Designing a minibinder for a bacterial LysM domain-containing protein

Target sequence: MVRRMGLLVGLSVFLAPGIGRVQGQALGGSEASVTRAYDRAEDHGFTFLQTSEQVQRFVEAGYLVRVRSRPDFVLHDVSFPYGRPEVKLFIERLGAQHRRACGEELVVTSLTRPLSEQPRNASIFSVHPTGMAVDFRTSLNSVCRRWLESTLLYLEGMGVLEATRERYPSHFHVAVFPEPYADYVSKQLASAGSGDRVSAVSRYMVREGDSLWAIARRHGTTVPKLTAANDLRGSRIYAGQLLTVPGP

Starting binder, the first template: NKERRKRLKKRYKRYLKYFKKFKKELKSLKGGDDEDSKEEKKNLKKNMKLLKRMMERILKKLKELKEEEEEE

Backbone model:
Amino acid sequence: MVRRMGLLVGLSVFLAPGIGRVQGQALGGSEASVTRAYDRAEDHGFTFLQTSEQVQRFVEAGYLVRVRSRPDFVLHDVSFPYGRPEVKLFIERLGAQHRRACGEELVVTSLTRPLSEQPRNASIFSVHPTGMAVDFRTSLNSVCRRWLESTLLYLEGMGVLEATRERYPSHFHVAVFPEPYADYVSKQLASAGSGDRVSAVSRYMVREGDSLWAIARRHGTTVPKLTAANDLRGSRIYAGQLLTVPGP
Amino acid sequence: NKERRKRLKKRYKRYLKYFKKFKKELKSLKGGDDEDSKEEKKNLKKNMKLLKRMMERILKKLKELKEEEEEE
């Protein structure tokens, strides 16, 4: 059923060159993403923290900042609730977008993890020791799950992170590239006229009973902007359709 | 470029050292047929594959840097 629906969506939704729309909607292979994230950390000279004591010293020095649960996202069993400032910003923005798109809080399951605390089966090239990484639980709600995957694919295409959907156990692993992500956010805020809110292009899965007008109001945008962002020729939308939503 | 090339060569040597270490560890486990040995062999092979990919990427970067220097 999902495969048949994916084939129909792949045929009708995106007409870009280099067609592989159904296959191209999946997050990249974990080997490629892991090695690209590690290369980025090495190129920037990020410290791979060895011990919990080193984590605490980096927190005290301000290189890592505490991430606290908020209404839009929750930390669940996170041993070291710290990350680079840009990772915190990413979680805050993504959490607000996730809440708006599908109504659930985003669940964070891992952040900084020093080398001495890595699980036995961790990749030799994990970037969790640098504070760049965050793991999110896979939602049982398919709307939320698809929204997060699509949003991470978009941000990967913008060059600001690497993301992998891992299956054992099921979660999303994200390595945020601090400077590219900070630059991305700065450009989003400048477009929105002065940074008075989290502003991003986000993805929204249309629910039964939605209209373009209601979606635009809910997300702080307009019908013309929403139609332009999706190349819509009329007001027709369907439940399960994935829309690009310009930021508030 | 000279300093960047030096750093890449140092990374390559470090990854090659890890690769050789893991290859030796894998070889020492070939007599073990229990489930713990099989899982460790699988993890070693996975990490060796990642190291090989990283070393190949470094060689590509070094080739690109050499071509840039020759254009000068």

All structures here are modelled, and every binding verdict is a prediction drawn from them, not a measurement.

1. Q: What happens when the binder takes Y to W at position 18, L to V at 50 and L to Y at 51? A: The mutant underperforms in silico. In the template, Y18 (first helix) and L51 (second helix) lie against the target's loop residue I124, while both leucines touch its F125. The mutant has no reliable pose, so poor hydrophobic fit is only a guess.

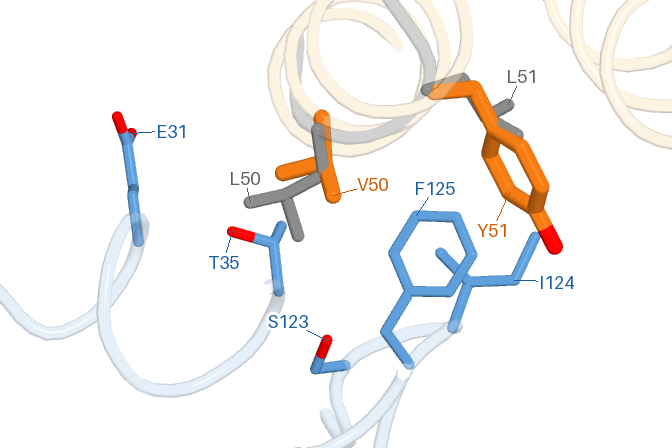
Binder L to V at 50 and L to Y at 51, overlaid on the template's pose near target E31, I124 and F125, with old side chains gray, new ones orange and target residues blue. Dashes in these pictures mark polar contacts in a single prediction; the text goes by what most predictions agree on, which may be fewer bonds.

2. Q: What does R to I at position 57, in the second helix, do? A: It is predicted to improve binding and becomes the template. R57 hydrogen-bonded to target T35 and paired with D39, whereas isoleucine only grazes them. Binder R11 also loses its salt bridge to target E42. These losses do not explain the gain.

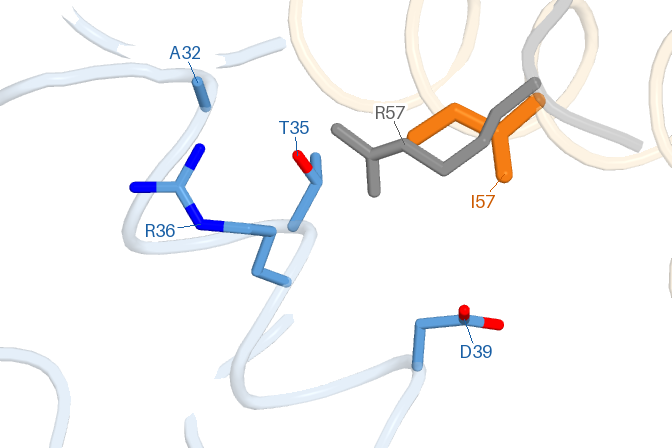
R to I at 57, beside target T35 and D39.

3. Q: How about Y to F at position 15, N to R at 47 and K to N at 61? A: The modelled interface deteriorates sharply, leaving no trustworthy pose. Y15 rested on target Y38 and F125, N47 hydrogen-bonded to the I124 backbone, and K61 paired with D39 and D43. Disturbing any of these could be responsible.

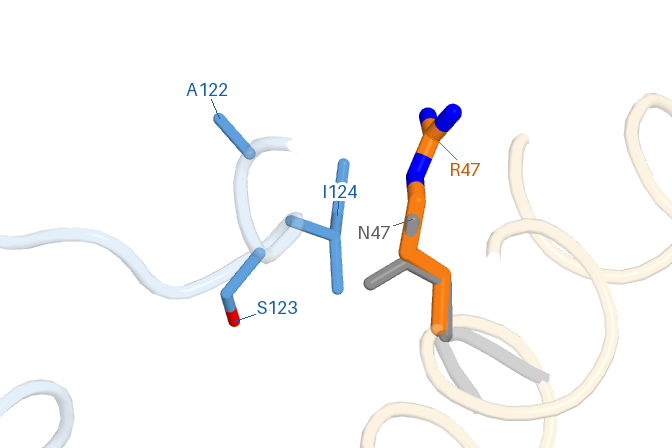
N to R at 47, overlaid on the template's pose near target A122, S123 and I124.

4. Q: What follows from Y to H at position 18, E to T at 39 and L to N at 50? A: The predicted effect is negative. H18 loses tyrosine's contact with target I124, and binder position 39 no longer brushes target N121. N50 still reaches target E31 and F125 and adds T35, but a polar amide may suit F125 poorly. Binder N47 loses its backbone hydrogen bond, and K49 lets go of target E31.

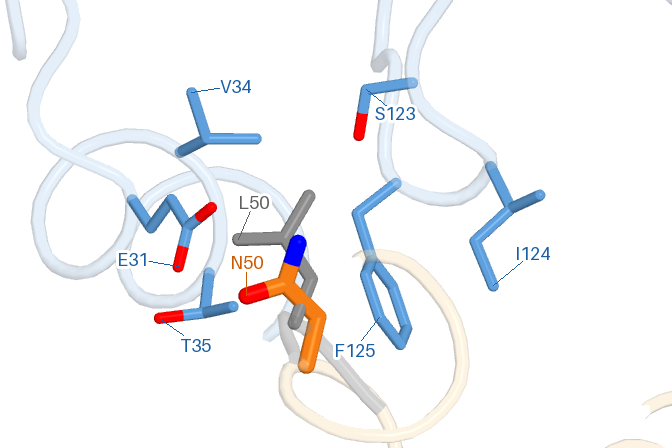
L to N at 50, among target E31, T35 and F125.

5. Q: And N to W at position 43 with L to A at 51? A: The modelled interface improves greatly, and both carry forward. N43 touched only target N121; tryptophan also covers I124 and hydrogen-bonds to the A122 backbone. A51 gives up I124 but keeps F125. Binder Y18 now reaches F125, N47 bonds to S123, and I57 settles on T35. A larger ring and a smaller side chain may together seat the target loop better, though neither is tested alone.

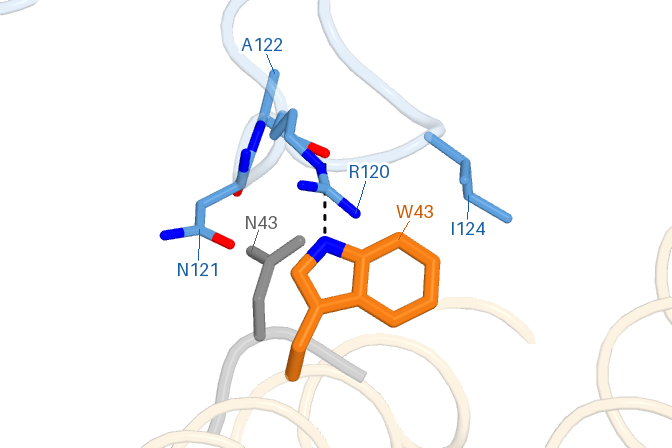
N to W at 43, beside target N121, A122 and I124.

6. Q: What comes of Y to F at position 15 with R to M at 53? A: This mutant is predicted to impair binding. F15 keeps target Y38 and F125, and M53 adds E31 to arginine's contacts with A32 and T35. Binder Y18, however, loses F125, which may outweigh that addition.

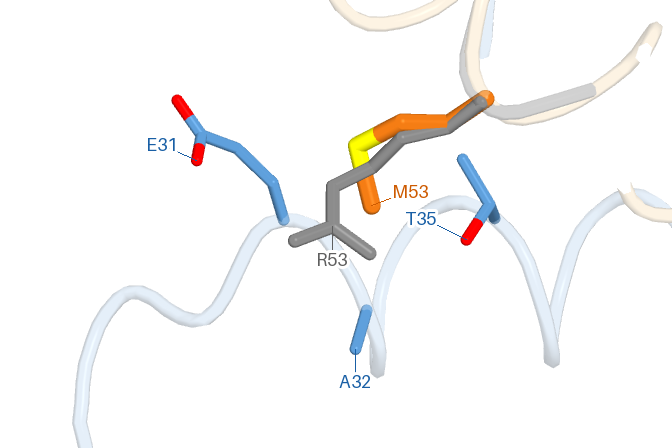
R to M at 53 near target E31, A32 and T35, with the template overlaid on the mutant's pose.

7. Q: How does R to E at position 11 fare with R to K at 53? A: It underperforms badly in silico, with no dependable pose. R11, in the first helix, formed salt bridges with target D39 and D43 and leaned on E42, so glutamate there is probably repelled. Lysine keeps the charge at 53, and its contribution is unclear.

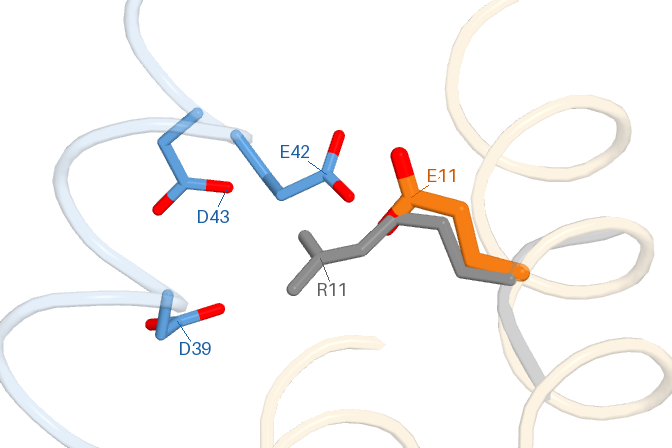
R to E at 11, overlaid on the template's pose near target D39, E42 and D43.

8. Q: What about Y to A at position 15 with L to R at 50? A: The predicted effect is strongly negative, and the pose is uncertain. Alanine removes the ring that met target Y38 and F125, while arginine brings charge where leucine touched E31, V34 and F125. Either could spoil the hydrophobic packing.

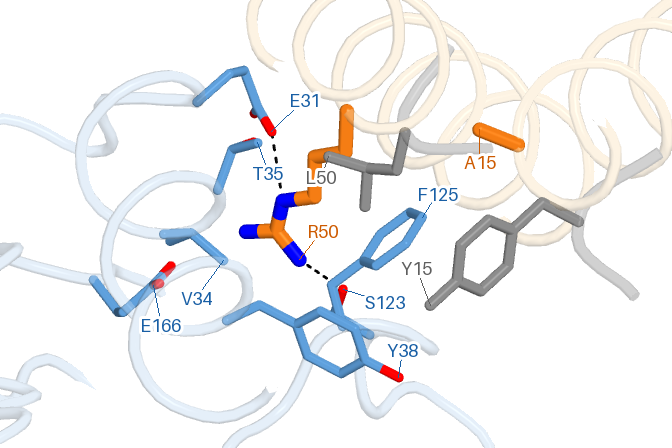
L to R at 50 and Y to A at 15, with target V34, Y38 and F125.

9. Q: What does R to E at position 11 do alone? A: It is predicted to impair binding severely, again without a credible pose. This charge reversal is enough by itself, probably because it replaces attraction to the target's acidic D39, E42 and D43 with repulsion.

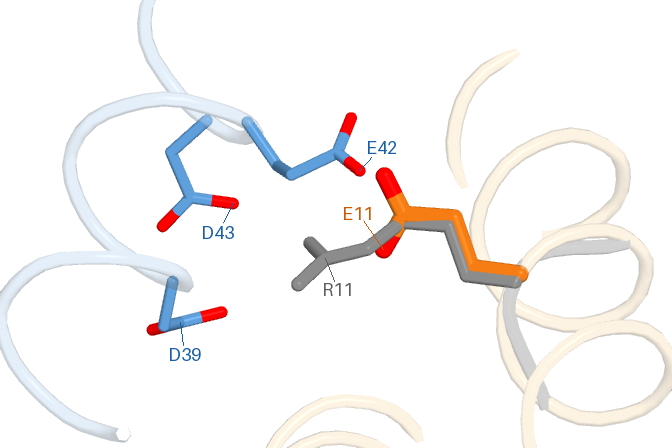
R to E at 11 as a single mutation, overlaid on the template's pose beside target D39, E42 and D43.

10. Q: What if the second helix takes E to R at position 40, K to A at 42 and R to M at 53? A: The mutant outperforms in silico and becomes the template. Binder positions 40 and 42 make no lasting target contact before or after. M53 lies on target E31 and T35, where arginine touched A32 and T35. Its flexible nonpolar chain may fit better, but the distant mutations could contribute.

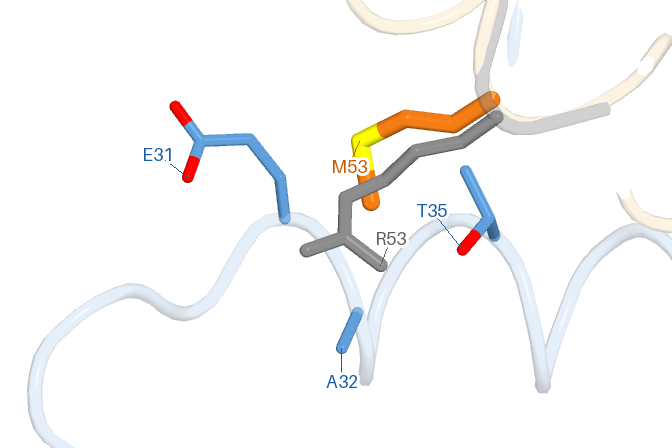
R to M at 53, beside target E31, A32 and T35.

11. Q: What results from R to K at position 14, S to A at 37 and M to Q at 55? A: Predicted binding is essentially unchanged, so the template stays. Lysine preserves the salt bridge to target E42, suggesting that either positive residue serves, and binder Y15 gains a hydrogen bond to E42. Positions 37 and 55 stay off the interface.

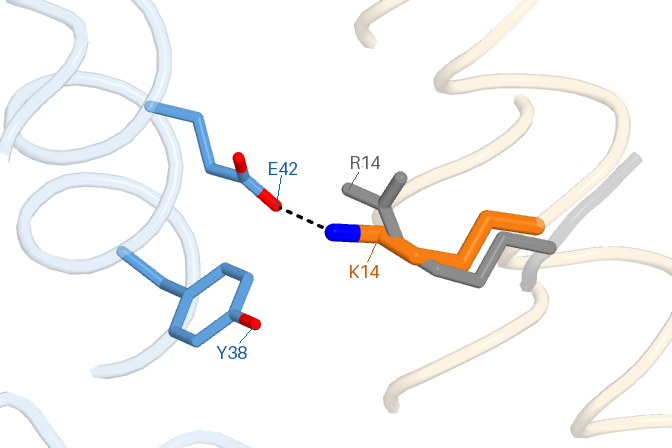
R to K at 14, near target Y38 and E42.

12. Q: Suppose R to K at position 14 comes with Y to F at 15 and M to R at 53? A: The modelled interface deteriorates markedly. Each new residue keeps its predecessor's target partners, yet binder Y18 and A51 lose F125, and I57 loses T35. Since K14 was tolerated in mutant 11, suspicion falls on the other two mutations.

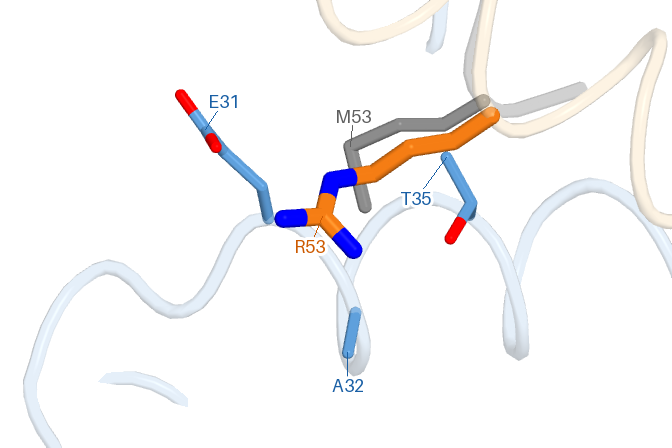
M to R at 53, near target E31, A32 and T35.

13. Q: How does Y to F at position 15 fare with D to G at 34? A: It is predicted to impair binding substantially. F15 keeps target Y38 but loses F125, as does binder Y18, and I57 leaves T35. Position 34, in the binder's loop, has no steady target contact either way. The missing hydroxyl is the likelier cause, although glycine could loosen the loop.

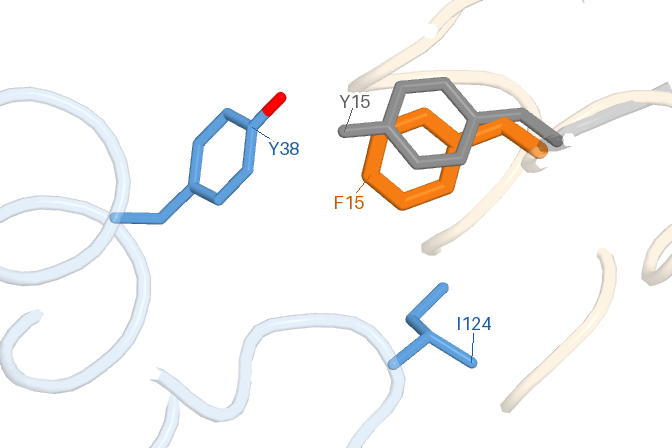
Y to F at 15 near target Y38 and I124, with the template overlaid on the mutant's pose.

14. Q: What about Y to T at position 18, E to L at 39 and K to E at 61? A: The mutant underperforms by a wide margin in silico. Y18 covered target I124 and F125, but threonine scarcely reaches I124. Binder E39's salt bridge to target R120 disappears. K61 paired with target D39 and D43, whereas glutamate puts like charge beside D39. All three changes plausibly hurt.

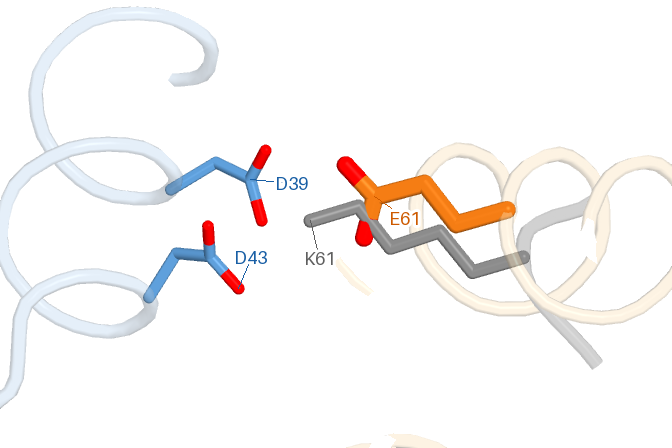
K to E at 61, beside target D39 and D43.

15. Q: What do R to I at position 5, K to A at 21 and K to Y at 46 do? A: The predicted effect is neutral, and none is kept. None of the original residues holds the target steadily. Y46, in the second helix, now touches target E31, while binder L50 trades V34 for T35, with no apparent net benefit.

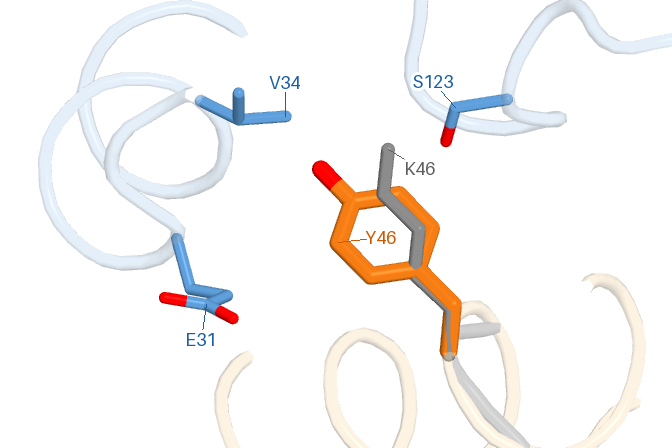
K to Y at 46 near target E31, V34 and S123, with the template overlaid on the mutant's pose.

16. Q: And R to K at position 14 with K to Y at 46? A: The mutant roughly matches the template in silico and is not adopted. K14 retains the salt bridge to target E42, and binder Y15 bonds to E42 too. Y46 again reaches target E31 while L50 loses V34, so the gains and loss may cancel.

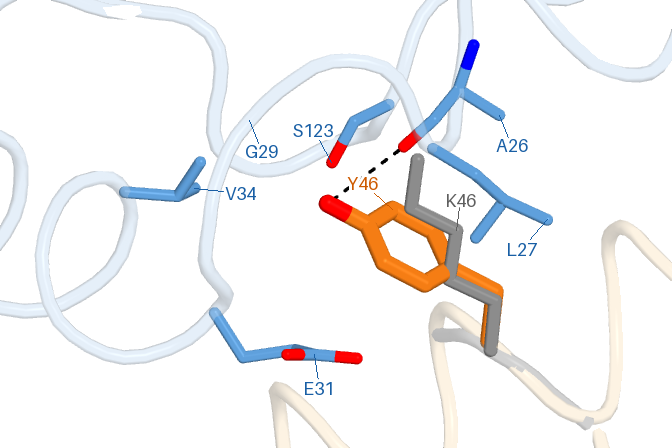
K to Y at 46 among target L27, G29, E31 and V34, with the template overlaid on the mutant's pose.

17. Q: What happens when Y to F at position 15 accompanies K to Y at 46? A: The predicted effect is heavily negative. The pose shifts, with Y46 meeting target P17. F15 keeps target Y38 and F125, but binder Y18 loses F125 and L50 loses V34. Y46 was tolerated twice, while every F15 mutant underperformed. That implicates the lost hydroxyl, though the template's contacts do not reveal its role.

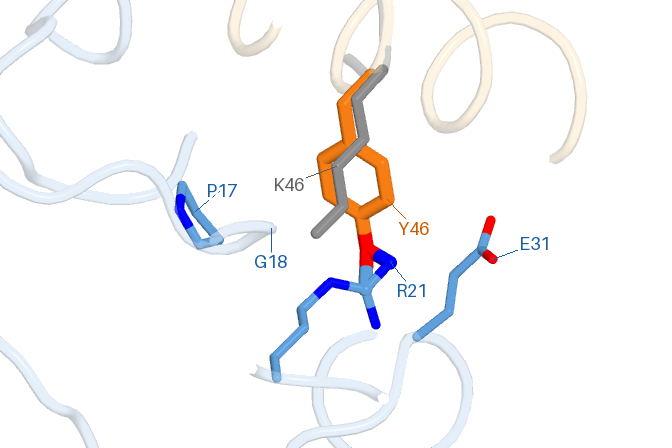
K to Y at 46 near target P17, G18 and R21, with the template overlaid on the mutant's pose.

The best design overall is mutant 10, predicted to bind far better than the start, with a confidently modelled interface. It carries E to R at 40, K to A at 42, N to W at 43, L to A at 51, R to M at 53 and R to I at 57.

Final sequence: NKERRKRLKKRYKRYLKYFKKFKKELKSLKGGDDEDSKERKAWLKKNMKLAKMMMEIILKKLKELKEEEEEE

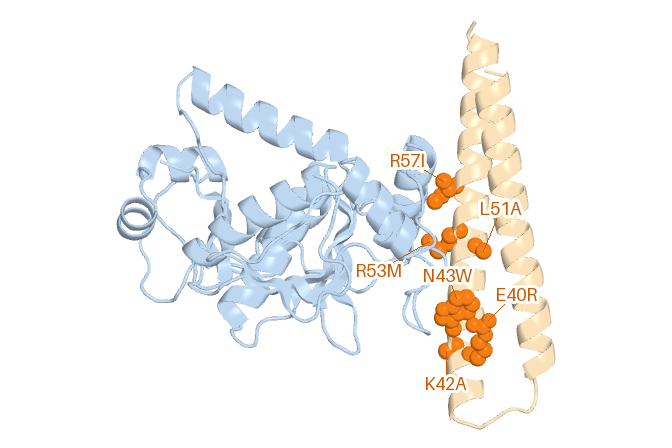
The final complex, with the target pale blue, the binder pale orange and side chains that differ from the start as orange spheres.

For this target, the predictions favor nonpolar cover over I124 and F125, supplied by binder Y15, Y18, F22, W43, L50 and M54, with a small A51. Binder W43 and N47 add hydrogen bonds to that loop, and E39 pairs with its R120. Along the target helix, they favor hydrophobic M53 and I57 over T35, with K49 beside E31. The target's acidic D39, E42 and D43 call for positive side chains at binder positions 11, 14 (R or K) and 61.

The predictions argue most clearly against glutamate at binder position 11. On evidence from combined mutations, they also disfavor glutamate at 61, replacing the tyrosines at 15 or 18, and polar or charged residues at 50.